The target is a protein containing a polymerase beta nucleotidyltransferase domain. The site of interest lies where a helix near its N terminus, carrying both acidic and nonpolar side chains, runs beside its last strand and C-terminal tail.

The target sequence is: MNAVNLVRIKKIDDELIDYIARLVTEVIAPEKIIVFGSYAYGTPGKESDIDILVIVKESSLPRYKRSIPLYKELSGILIPKDLLVYTEDEIDEWSEVPQSFITTICKKGRVIYEKDKA

The binder is a nanobody, whose starting sequence is: QVKLEESGGGSVQTGGSLRLTCAASGRTSSILATGWFRQAPGKEREFVSGISWTFDRTGYADSVKGRFTISRDNAKNTVDLQMNSLKPEDTAIYYCAARNYAYGPDKPEYYDYWGQGTQVTVSS

Residues are numbered sequentially along each chain, not by an antibody scheme. Every structure and binding effect described here is computed, not measured. The starting nanobody, which has no reliable pose on the target, is the first working design, and each trial makes substitutions in the working design of the moment.

The first trial combines Leu32His in CDR1 with Tyr101Phe and Ala102Arg in CDR3, and computed binding goes down. Neither version settles on the target, so no contact can account for the difference.

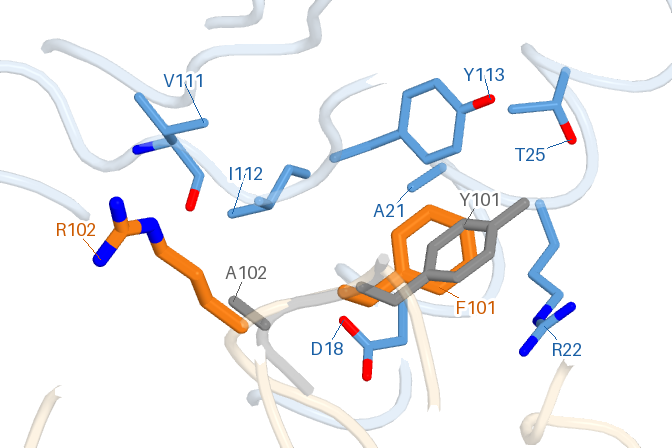
Tyr101Phe and Ala102Arg near target Asp18, Arg22 and Tyr113, with old side chains gray, new ones orange and target residues blue. These views use one predicted model apiece and draw its polar contacts as dashes; the discussion ignores those that don't recur across predictions.

Arg27Ile in CDR1 and Arg57Gln in CDR2 are together predicted to weaken binding. Two positive charges go, but the placement remains too uncertain to say what they were doing.

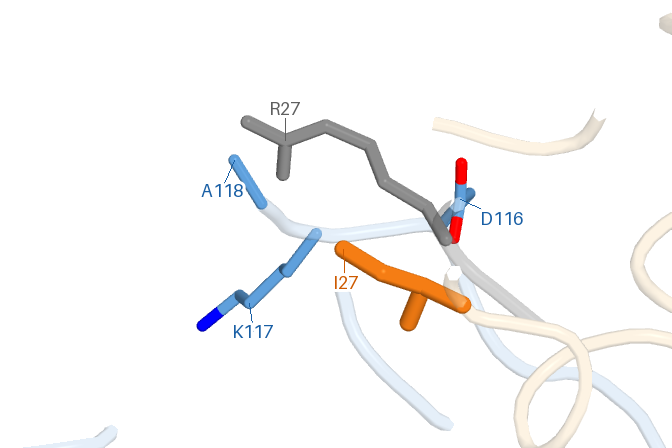
Arg27Ile with target Asp116, Lys117 and Ala118.

Next come Ser30Phe in CDR1 and Tyr110Trp and Tyr113Phe in CDR3, a set predicted to be harmful. The added aromatic bulk brings no defined interface.

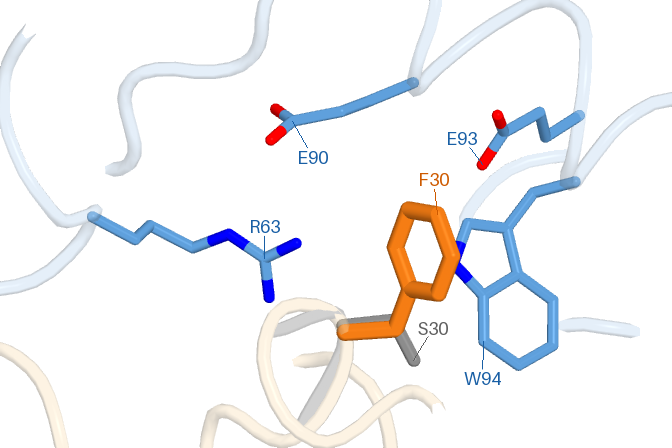
Ser30Phe with target Arg63, Glu90, Glu93 and Trp94, the old binder laid onto the new pose.

With Arg27Gln and the CDR3 substitution Asn100Leu, computed binding falls. One removes a charge and the other a hydrogen-bonding amide, and the pose stays unresolved.

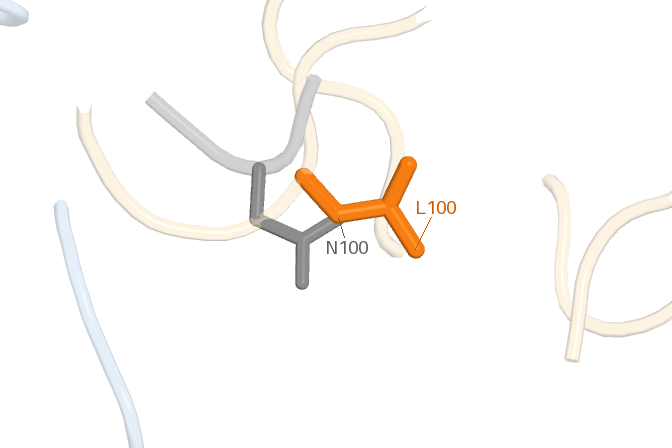
Asn100Leu, the old binder laid onto the new pose, with no target residue near enough to draw.

Ser30Ala, Tyr101Phe and Tyr103Lys, the last two in CDR3, are predicted to weaken binding. Three hydroxyls are lost and a charge is added, again without a dependable pose to interpret.

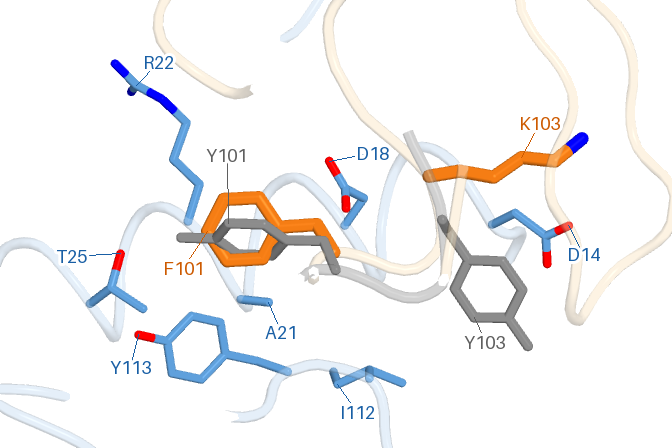
Tyr101Phe and Tyr103Lys with target Asp14, Asp18, Arg22 and Tyr113.

A trial spanning all three loops, Leu32Phe, Phe55Asp and Ala102Phe, is predicted to be harmful. Its contacts are too uncertain to explain why, and the starting sequence remains the working design.

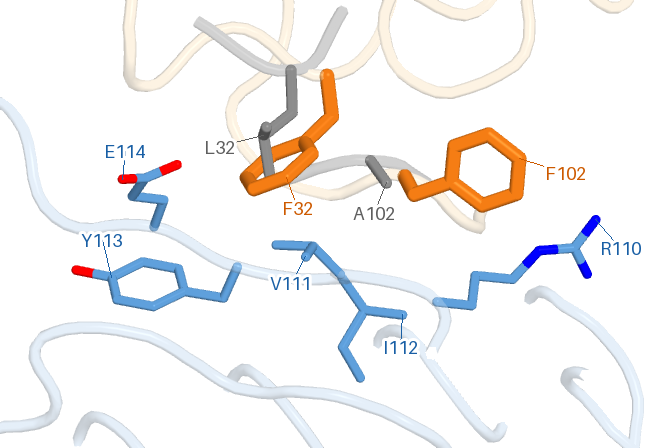
Leu32Phe and Ala102Phe with target residues Arg110 through Glu114.

Thr54Ser in CDR2 is paired with Tyr101Phe, and computed binding goes up. A credible pose appears, with the binder's Phe101 against Ala21, Arg22 and Thr25 of the target helix and Tyr113 of its strand. A ring without a hydroxyl plausibly suits these methyl groups, the arginine's hydrocarbon stem and the neighboring aromatic ring. Ser54 makes no lasting contact, yet Phe101 cannot take sole credit, having also appeared in two unfavorable combinations. Both substitutions enter the working design.

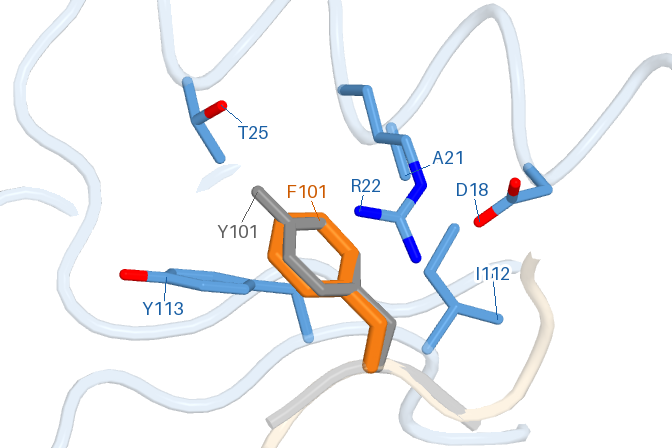
Tyr101Phe with target Ala21, Arg22, Thr25 and Tyr113.

Trp53Leu in CDR2, with Pro105Ile and Tyr110Arg in CDR3, is predicted to strengthen binding greatly. Binder position 53 has no steady contact before or after, and position 105 gives up only a glancing touch on target Asp18. The binder's Tyr110 simply rested on target Arg22, whereas arginine keeps that packing and forms salt bridges with target Glu15 and Asp18. These likely outweigh its nearness to the positive charge of Arg22, although the trial does not separate the three substitutions.

The surroundings shift too. Binder Arg99 gains a salt bridge to target Asp18, and binder Ser30 packs against target Glu114 and hydrogen-bonds to Asp116. Binder Asn100 loses its packing on Glu114, and binder Tyr103 its hydrogen bonds to target Asp14 and Arg22. All three substitutions are carried forward.

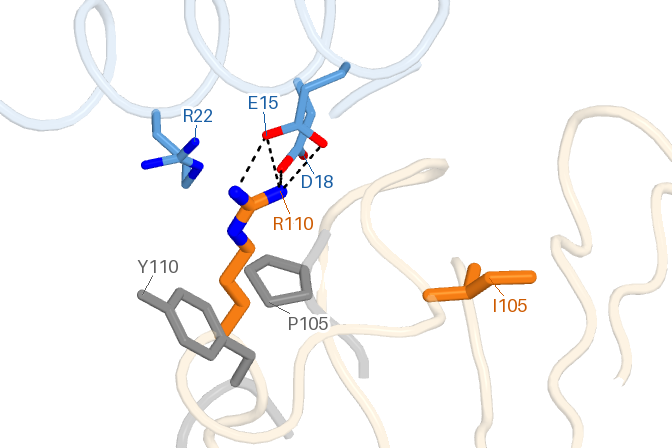
Tyr110Arg and Pro105Ile with target Glu15, Asp18 and Arg22.

Tyr103Asp, made alone, is predicted to be harmless, with computed binding about level. The tyrosine lay against target Asp14, Ile17 and Asp18 and hydrogen-bonded to target Tyr39. Aspartate retains only the packing on the two aspartates and brings a like charge near Asp14. The contacts do not explain why this costs so little. The working design keeps tyrosine.

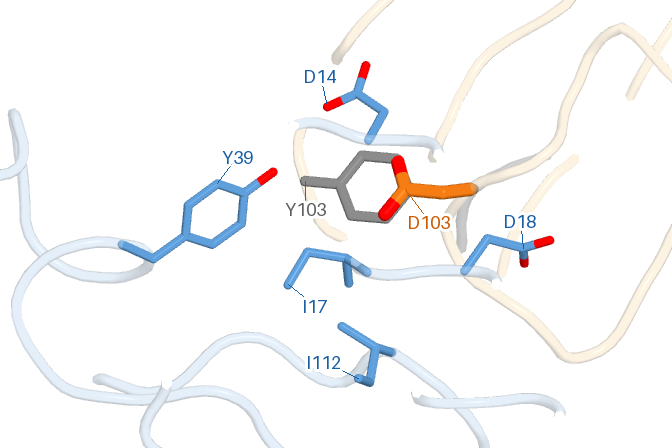
Tyr103Asp with target Asp14, Ile17, Asp18 and Tyr39.

Under Asn100Arg and Arg110Tyr, computed binding drops steeply, and the pose is no longer reliable. Binder Asn100 had packed against target Tyr113, paired backbones with Glu114, and made further hydrogen bonds to the Glu114 backbone and to Asp116. A long arginine may not fit where a short amide does. The return to tyrosine at binder position 110 also removes the charge that paired with target Glu15 and Asp18.

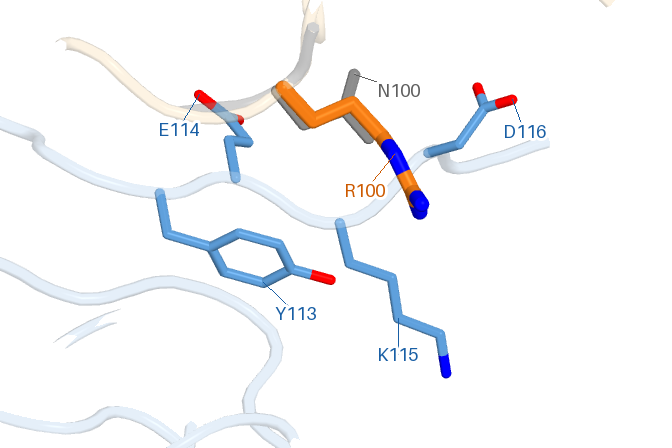
Asn100Arg with target Tyr113, Glu114, Lys115 and Asp116.

Asn100Gln, Phe101Arg and Arg110Tyr are predicted to be very harmful, leaving no trustworthy pose. Glutamine keeps the amide but extends it by one carbon, perhaps too far for the same hydrogen bonds. Arginine at 101 would put a charge where the ring met target Ala21 and Arg22, and position 110 again cannot form salt bridges. Any of these could contribute.

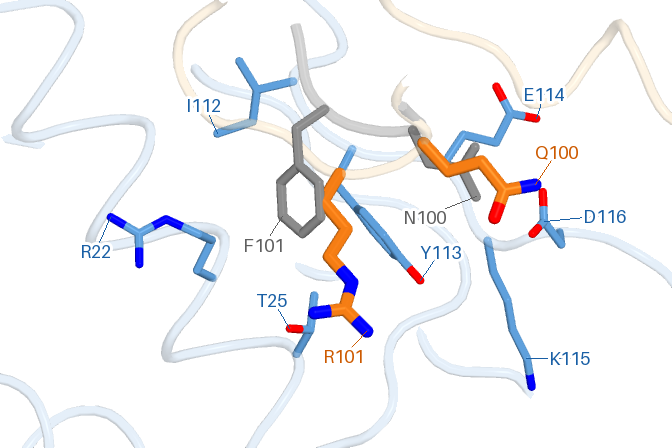
Phe101Arg and Asn100Gln with target Arg22, Thr25, Tyr113 and Glu114, the variant laid onto the earlier design's pose.

The pair Arg57Tyr and Asn100Lys is predicted to weaken binding sharply. The defined interface disappears even though binder Arg110 is retained. Tyrosine cannot reproduce the salt bridge from binder Arg57 to target Asp14, and lysine, like the other longer replacements for Asn100, probably suits the end of the target strand poorly.

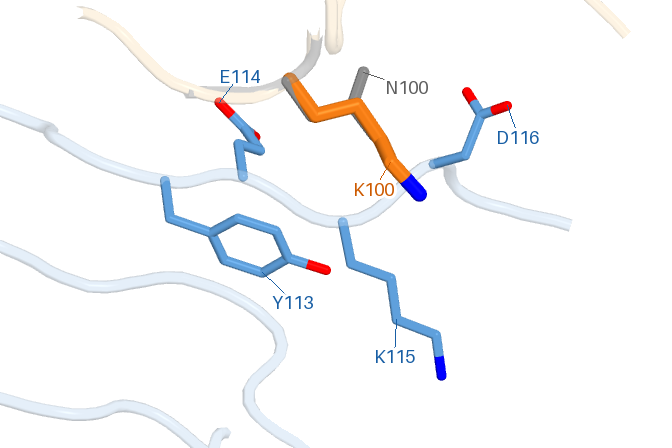
Asn100Lys with target Tyr113, Glu114, Lys115 and Asp116.

With Arg57Trp, Phe101Trp and Arg110Gly, computed binding goes far down and the placement becomes uncertain. Two arginines that engaged target Asp14, Glu15 and Asp18 are removed at once. The larger ring at 101 may also crowd the space between helix and strand, though its effect is not isolated.

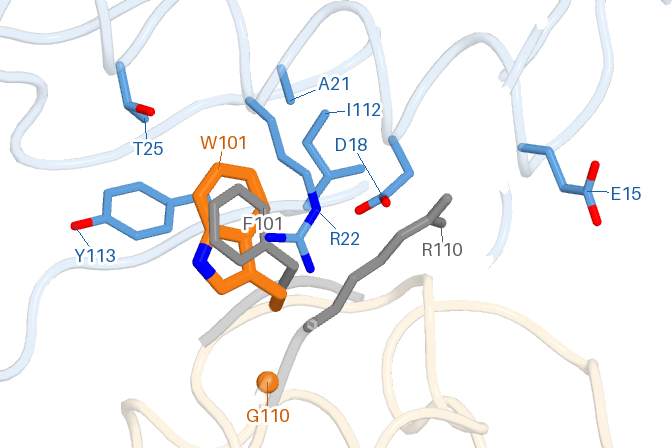
Phe101Trp and Arg110Gly with target Glu15, Asp18, Ala21, Arg22 and Tyr113.

The single CDR2 substitution Phe55Tyr is predicted to be helpful. Phenylalanine packed against the target's Arg110 and Ile112. Tyrosine keeps the first contact, gives up the second and hydrogen-bonds to the backbone of target Val111, presumably through its new hydroxyl. An exposed strand edge offers just such polar partners.

Meanwhile, binder Ser54 loses a hydrogen bond it had acquired to that same backbone, and binder Tyr103 loses its bond to target Tyr39. Binder Arg57 gains packing on target Asp14 but nears the like charge of target Arg110. Tyr55 joins the working design.

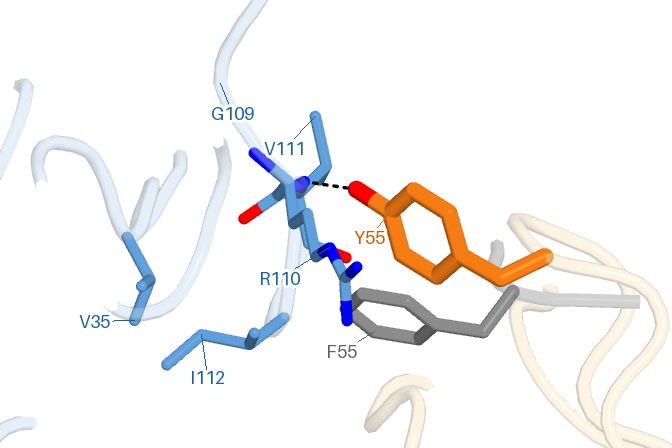
Phe55Tyr with target Gly109, Arg110, Val111 and Ile112.

Ser30Tyr, Tyr103Ile and the CDR3 substitution Gly104Arg are predicted to weaken binding severely, and no dependable pose survives. The small Ser30 had fitted against target Glu114 and bonded to Asp116, Tyr103 had covered target Asp14, Ile17, Asp18 and Ile112, and Gly104 had just brushed Asp18. Since position 103 tolerated aspartate earlier, added bulk at 30 or 104 is a reasonable suspect, but an unproven one.

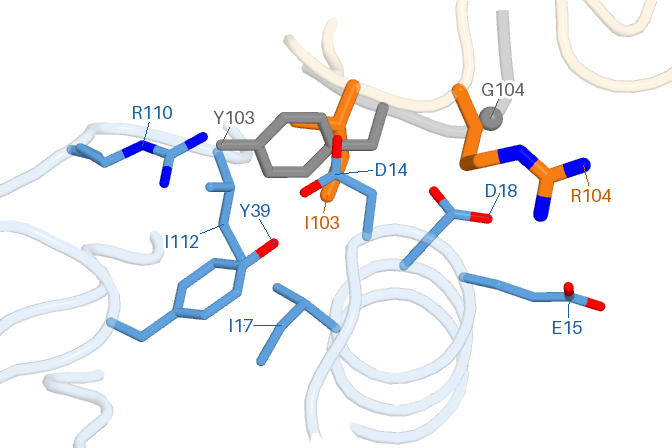
Tyr103Ile and Gly104Arg with target Asp14, Ile17, Asp18 and Ile112.

For Arg27Leu, Arg99Gln and Tyr103Phe, computed binding goes down, although a pose persists. Binder Arg27 had hydrogen-bonded to the backbone of target Lys117 and Ala118 and packed against the latter, while leucine only grazes Lys117. Gln99 replaces an unfavorable approach to target Arg22 with a hydrogen bond but forfeits the salt bridge to Asp18. Phe103 keeps the helix contacts and loses target Ile112.

Elsewhere, binder Arg110 loses its salt bridge to target Glu15, and binder Tyr55 trades its Val111 bond for packing on Ile112. New bonds from binder Ser54 to the strand, and relief of the charge conflict at binder Arg57, apparently do not compensate. The substitutions are not kept.

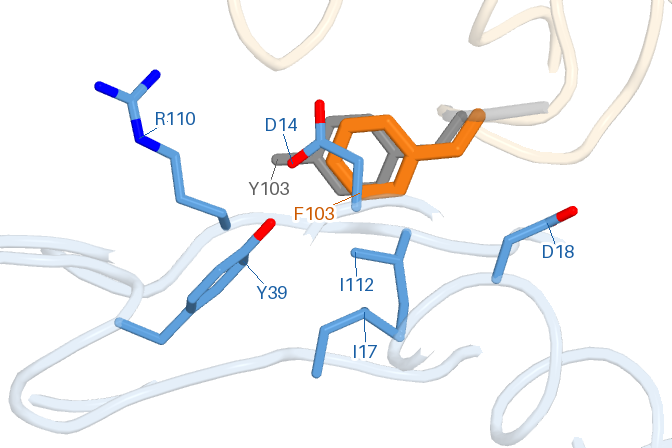
Tyr103Phe with target Asp14, Ile17, Asp18 and Ile112.

The best design overall carries Trp53Leu, Thr54Ser, Phe55Tyr, Tyr101Phe, Pro105Ile and Tyr110Arg. It has a confidently modelled interface and is predicted to bind far better than the start.

Its sequence is: QVKLEESGGGSVQTGGSLRLTCAASGRTSSILATGWFRQAPGKEREFVSGISLSYDRTGYADSVKGRFTISRDNAKNTVDLQMNSLKPEDTAIYYCAARNFAYGIDKPERYDYWGQGTQVTVSS

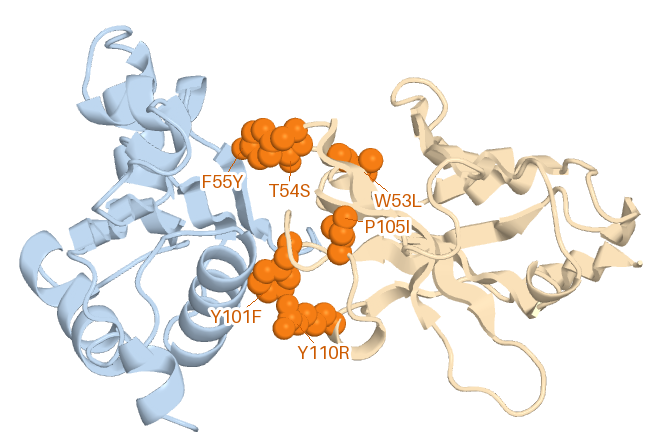
The whole final complex, target pale blue and binder pale orange, with side chains that differ from the start as orange spheres.

The predictions favor a binder that grips helix and strand together. On the helix, they favor arginines at binder positions 57, 99 and 110 facing target Asp14, Glu15 and Asp18, with phenylalanine at 101 against target Ala21, Arg22, Thr25 and Tyr113. Along the strand, the favored arrangement has binder Leu32 packing on target residues 111 to 113, Ala102 and Asn100 pairing backbones with target Ile112 and Glu114, and Tyr55 bonding to the target Val111 backbone. The target's tail takes hydrogen bonds from binder Arg27, Ser30, Asn100 and Tyr113.

Binder position 103 appears more forgiving. The changes to avoid are removing the helix-facing arginines, lengthening Asn100, placing charge or extra bulk at 101, and enlarging Ser30 or Gly104. These cautions all come from combined substitutions, so the benefit of tyrosine over phenylalanine at 55 is the best-isolated prediction.